Reading the interface of a methyltransferase minibinder

An arginine sits midway along an exposed strand of our target, a methyltransferase family protein from Pseudomonadota, offering both a backbone to pair with and a positive charge. Here we compare variants of a 67-residue minibinder modelled against that strand. Every structure and binding outcome is computed, with no experiment behind it.

Target sequence: MTEEGWNYFHKDRQYSDVHKDRLARGVEMDSAKAMASYMNKYFRGALNVQDYGAGPGHYYPVLKRGYSGGPVRYRGIDIDESNVVYGNKHFEDDPAITLELGSVLEPQIAPETNTVISANTLPHVPSIEPLLRGIAAAPNVQFLIFRMLIGSECVQIRKHLLEDDYSGLFEDNYQFNNIYTPQYVRNFLGPDWSVEIEADVVDAARLQEHRIPEQDTNSFYGNRVSRSVDGMVFKGEIYMPWKFVVGVRRS

Starting binder: SREDELLERILSYFLNFDLPEATEDSKTLYEVTFFAPDGDRATARLRFLTVKGKTTLRVVSKEFRKR

In silico complex, binder last:
């Protein structure tokens, strides 16, 4: 049941179009800049990145530009074929990036991969355990960084799109907004990993800058963009305790 | 009670506060499950209503499951 019902995001054409538009316009997300900054703090040398939930690859230009430790090769993994096709076309003249169809739930970490990233994706899938176990079992992975929801307890949140008007009543449509603990992540990665939790970086003015005024602005689109209230980030009524989870494998 | 304690912890992840301006009414049902360390779990089904910038939470149903 979880395969069809939880996969709302790739059925949402408006959400998919936002990321393609950001890539086409060269709009750099604050979360991507923050990720690059933390990569510079914790990572060293050339990176062979697998990015889970890559969309059309909109993080790659920001990470390539912002990471100063060495060259970046990037393999983006996304469940939405339209993102993969768009991104491969967009980056067709850059041999350091490719995008592929794939799922966080069935990770296939290539032998050359030394870095696994995922941004803004892990709360929205049913489980991150397959990815964490895949990383732990991949002996060449040295670095990871996730932007995800981190709290003091594990909480599953399902956002159902069944409204008072019974829209979607017979469709099993929902999103996850799952919250994990640092200990949950550490437990699945194992003792070979050092894991640090870093603060999210949010700029309310730049969140408004990233809105796309010509897109359909119905209530569903408005709910897809984050907003800040007194330094707390929200998506609709849900407090989003975004953090960066940064892992380095101990030698 | 244990059930009430777990429900209170679920509610801590939803804010009932004044937003600068409500951008849309929530018609969405949230199903929230808290996983206690001992294996107990509580699930609450929640809806939110925003009236004149104040968001009010309604608990539609709840369920407690012992490990």

The binder's first strand pairs with the target's through backbone hydrogen bonds, joining binder L29, E31, T33 and F35 to target H160, R158 (our arginine), Q156 and C154. A helix, a loop and a second strand add side-chain contacts. Each candidate mutates the parent sequence, meaning the best binder so far.

What happens to affinity when L19→F/T33→I is introduced into the binder?

Prediction: Affinity falls. Loop residue 19 trades a glancing contact with target R227 for packing against V229, while I33 keeps the backbone bond to target Q156. The binder shifts, and its F48 leaves target E237. Either mutation could be responsible.

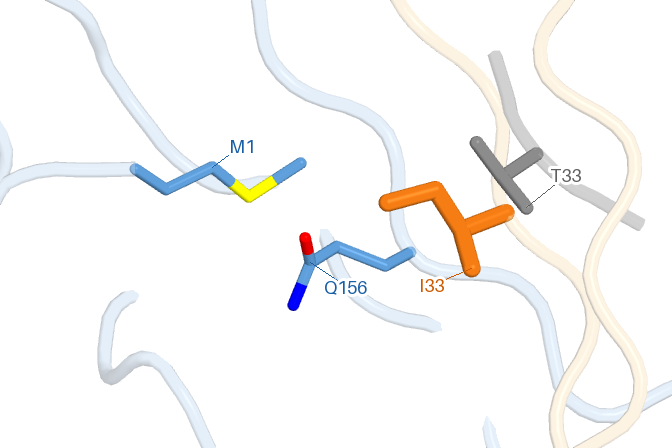
T33→I beside target M1 and Q156, with the old side chain gray, the new one orange and target residues blue. The close-ups each come from a single predicted structure, whose polar contacts are dashed; some don't hold up in repeat predictions, and the text doesn't count them.

Up, down, or flat: how does S26→Q/F35→W affect binding?

Prediction: Flat. On the first strand, Q26 only brushes target E163. The larger W35 lies against target C154 and Q156 but loses the backbone bond to C154 as the pose moves, so gains and losses may cancel.

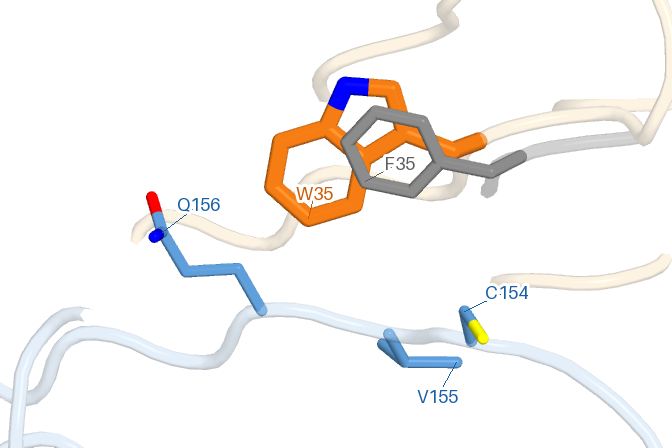
F35→W with target C154, V155 and Q156.

How would you describe the impact of E24→R/F34→R on binding?

Prediction: Strongly negative, most likely. In the parent sequence, loop residue E24 grazes target S219 and N223, and F34 rests against target E153. This candidate cannot be placed reliably, leaving no new contacts to interpret.

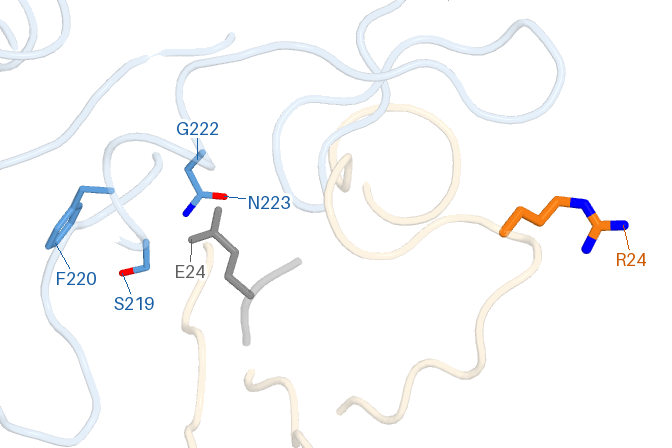
E24→R overlaid on the parent pose, near target S219 and N223.

How does S26→N compare with the parent sequence in affinity?

Prediction: It matches closely. Neither serine nor asparagine holds a steady target contact from this strand position, which probably makes the polar swap harmless.

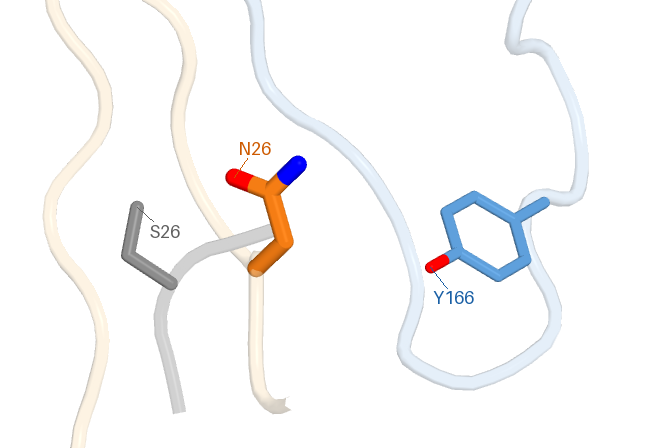
S26→N near target Y166, with the old binder overlaid on the new pose.

What happens to affinity with L19→W/P20→F?

Prediction: Affinity holds steady. In the binder's loop, W19 skims target V229, and F20 settles against target G236 and E237, where proline had no lasting contact. The added aromatic surface apparently buys little.

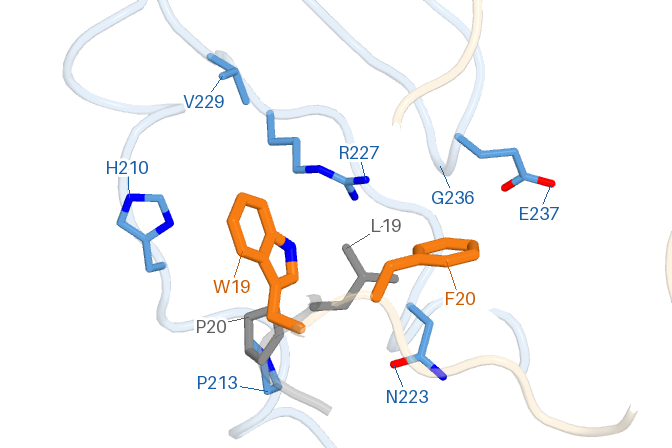
L19→W/P20→F in the new pose, with target V229, G236 and E237.

Up, down, or flat: what does V32→L do to binding?

Prediction: Flat. The longer strand side chain keeps target I157 and also reaches V155. Binder Y13 moves off that valine as the pose shifts, and binder L15 loses target F234, suggesting that hydrophobic packing is merely redistributed.

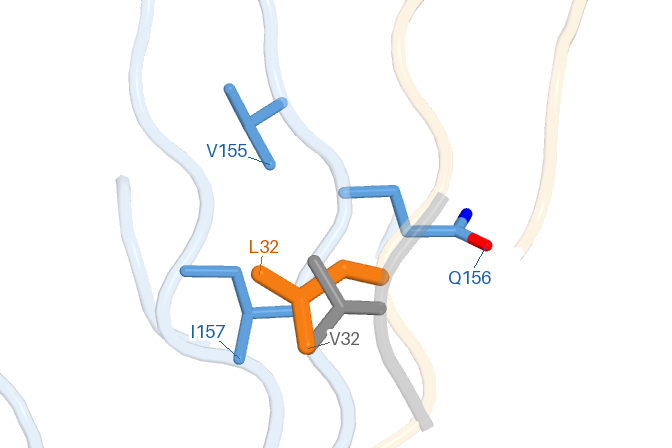
V32→L with target V155, Q156 and I157.

What is the impact of F34→N on binding?

Prediction: Very negative, most likely. A small polar amide replaces the ring lying against target E153, and no dependable pose emerges. This single mutation shows that F34 matters in the model, perhaps because the ring also supports the binder's own fold.

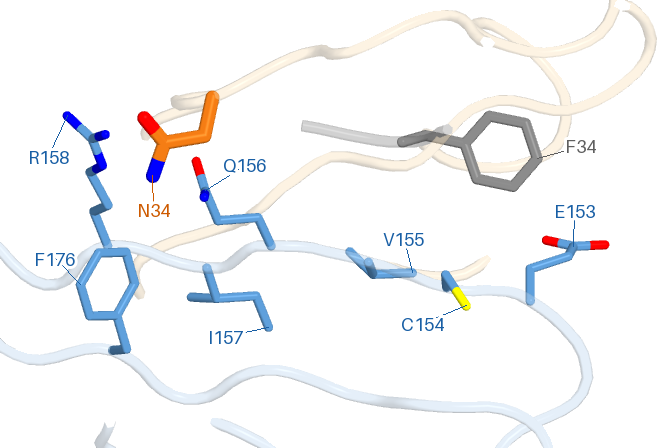
F34→N overlaid on the parent pose, near target E153, C154 and V155.

How does E24→R/Y30→S measure up to the parent sequence in affinity?

Prediction: It falls far short. Binder Y30 normally packs against target K159 and I238 and hydrogen-bonds to E237. Serine lacks that reach, a plausible reason why no convincing pose appears, although E24→R is never tested alone and may contribute.

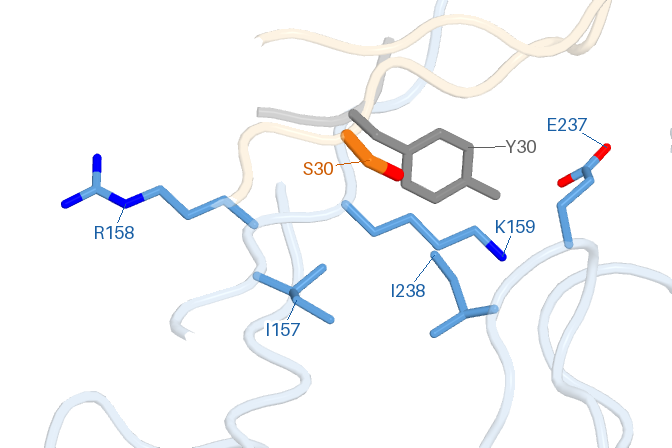
Y30→S with target K159, E237 and I238.

What happens to affinity when F34→A/F48→L is introduced?

Prediction: Affinity falls sharply. The binder's strands lose the rings that meet target E153 and E237, and its placement becomes uncertain. This fits the other replacements of F34, though the share due to F48→L is unknown.

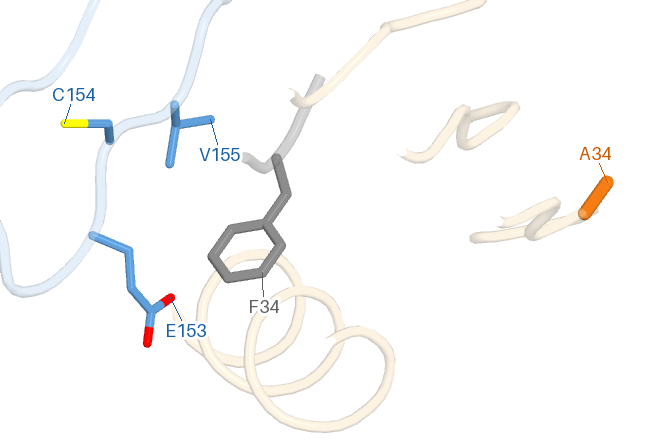
F34→A overlaid on the parent pose, beside target E153, C154 and V155.

Up, down, or flat: where does T28→K/Y30→Q take binding?

Prediction: Down. Both new strand residues still touch target K159, and Q30 retains target I238, but tyrosine's hydrogen bond to target E237 disappears. That loss could hurt, as could placing one lysine beside another.

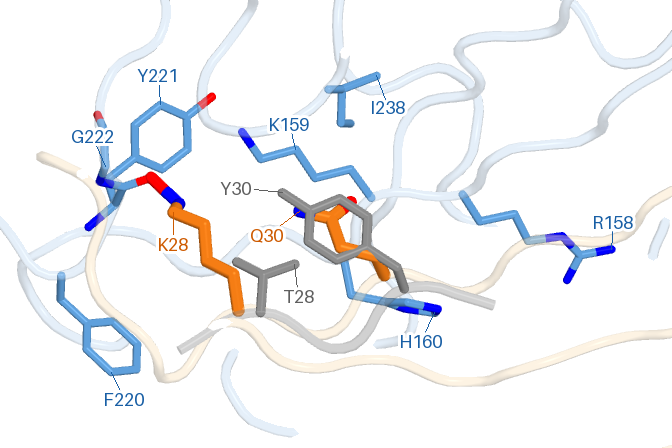
T28→K/Y30→Q with target K159, H160 and I238.

How would you describe the effect of T28→E on binding?

Prediction: Negligible, most likely. Glutamate keeps the packing against target K159 and adds a salt bridge to it, but also approaches the negative target E237 in a shifted pose. Attraction and repulsion may offset each other.

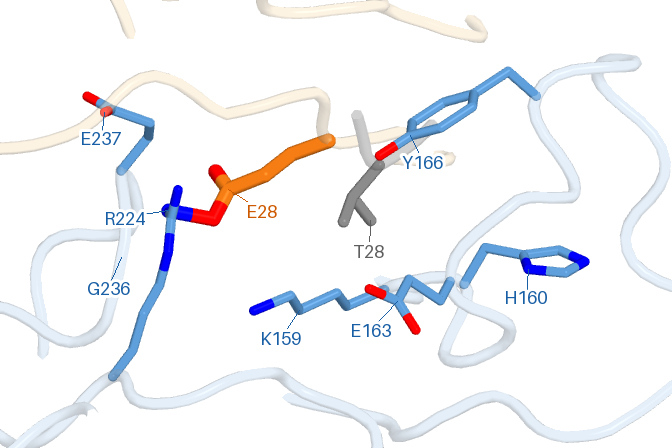
T28→E with target K159 and E237.

How does L15→K/E31→D compare in affinity with the parent sequence, still the starting binder?

Prediction: It outperforms the parent by a wide margin. Loop residue 15 gives up target F234. The shorter D31 keeps its backbone bond to target R158 but exchanges the salt bridge for a hydrogen bond to target H160. Binder L29 now packs against that histidine, F17 reaches target M232, and T28 hydrogen-bonds to target E237. Aspartate may let the strands fit more snugly, but neither mutation is isolated. Both carry forward.

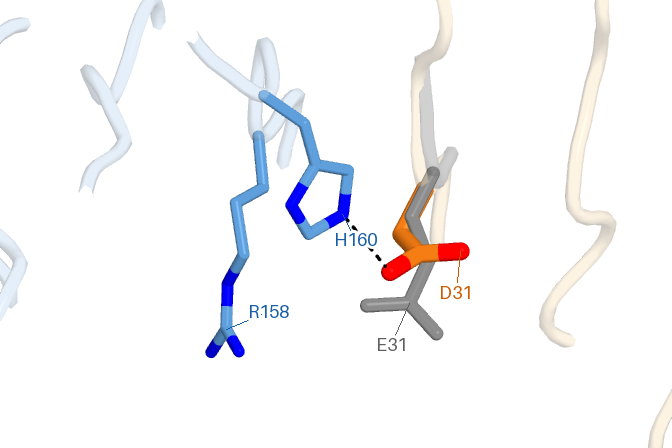
E31→D with target R158 and H160.

What happens to affinity when R67→G is added?

Prediction: Affinity rises substantially. Neither residue makes steady target contact from the binder's C-terminus, so local contacts do not explain this. Elsewhere, binder K15 gains a backbone bond to target E237 while binder T28 loses its bond there, and binder F17 moves from target M232 to R227 and V229. G67 joins the parent sequence.

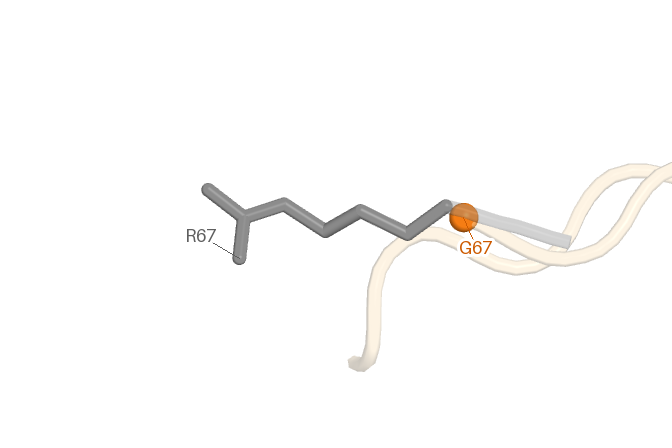
R67→G in the new pose, with no target residue close enough to draw.

Up, down, or flat: how does R47→K affect binding?

Prediction: Down. This second-strand residue loses its salt bridge to target D164 and leans against Y166 instead. The pose shifts, and binder Y13 loses target E153 and V155. Positive charge alone seems insufficient without arginine's reach and geometry.

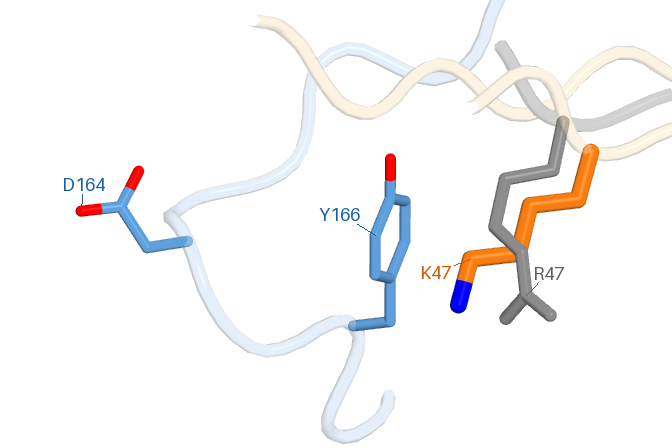
R47→K with target D164 and Y166.

What is the impact of K27→E on binding?

Prediction: Negligible, most likely. The strand's lysine only grazes target E163 and D164, while glutamate rests against target Y166. Reversing the charge probably costs little because there is no steady salt bridge to break.

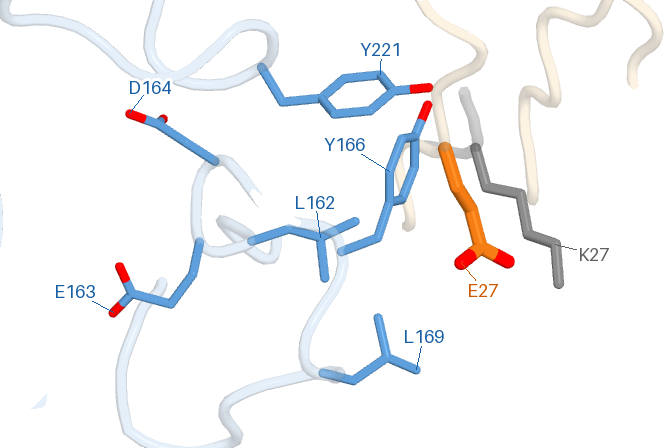
K27→E with target E163, D164 and Y166.

How does F17→Y compare with the parent sequence in affinity?

Prediction: It falls short. The loop's ring keeps target F234 but leaves R227 and V229, and its new hydroxyl bonds to the target backbone at E237 and Y239. Binder K15 loses its contacts with target F234 and E237. Satisfying the hydroxyl may pull the loop out of a better arrangement.

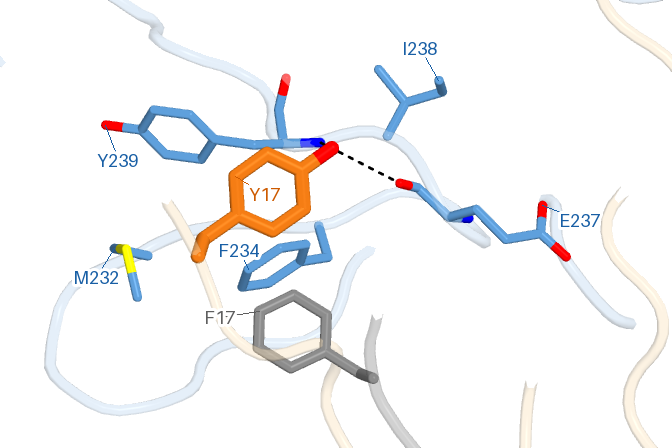
F17→Y in the new pose, with target F234, E237 and Y239.

What happens to affinity with L29→N/D31→E?

Prediction: Affinity falls steeply. Both strand positions keep their backbone bonds. N29 adds contacts with target Y166 and D164, while E31 regains the salt bridge to target R158 and loses H160. The binder's loop also lets go of target R227 and V229 and loses K15's backbone bond. This fits a preference for aspartate at 31, but losing the hydrophobic leucine could matter too.

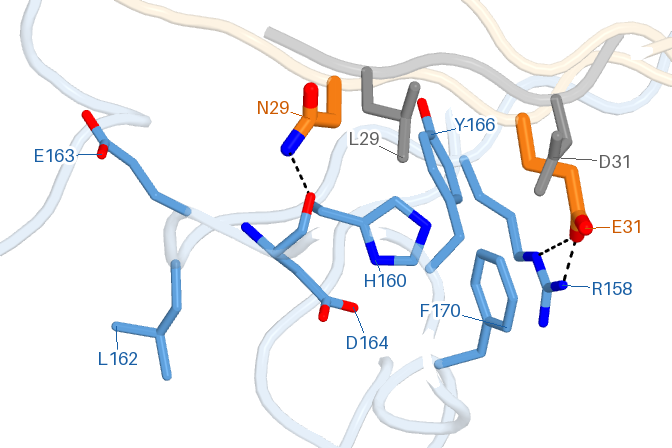
L29→N/D31→E with target R158, H160, D164 and Y166.

Up, down, or flat: what does N16→P do to binding?

Prediction: Flat. Neither residue steadily engages the target, and the loop seems to accommodate proline's rigidity. Binder Y13 gains packing against target Y239 without a clear benefit.

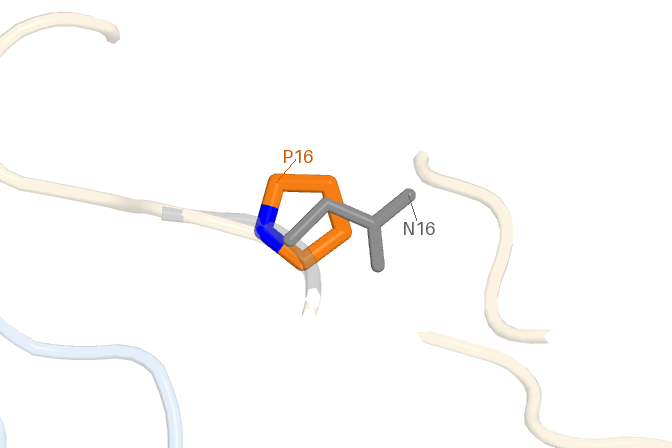
N16→P, with no target residue close enough to draw.

The best design overall carries L15→K/E31→D/R67→G and has a confidently modelled interface, predicted to be far better than the starting one.

Final binder: SREDELLERILSYFKNFDLPEATEDSKTLYDVTFFAPDGDRATARLRFLTVKGKTTLRVVSKEFRKG

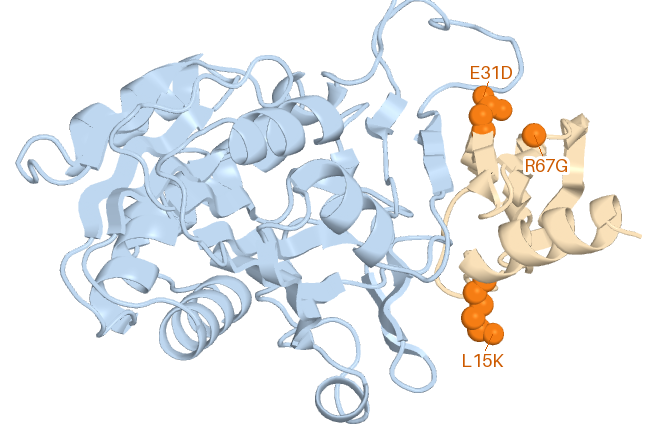
The final complex, with the target pale blue, the binder pale orange and side chains that differ from the start as orange spheres.

The predictions favor a binder strand paired with the target backbone from C154 to H160, with aromatic side chains at binder positions 30 and 34 and valine or leucine at 32. They favor binder L29 and D31 together beside target H160, and arginine at 47 for target D164. In the binder's loop, phenylalanine at 17 suits the patch of target R227, V229 and F234. Helix residues R9 and Y13 also contact the target, though neither is varied, and K15 and G67 belong to the favored design for less certain reasons.

The changes to avoid, on these predictions, are stripping the rings from binder positions 30 and 34, adding a hydroxyl at 17, and substituting lysine at 47. An extra salt bridge or aromatic contact is no guarantee of improvement, so judge each by what it displaces.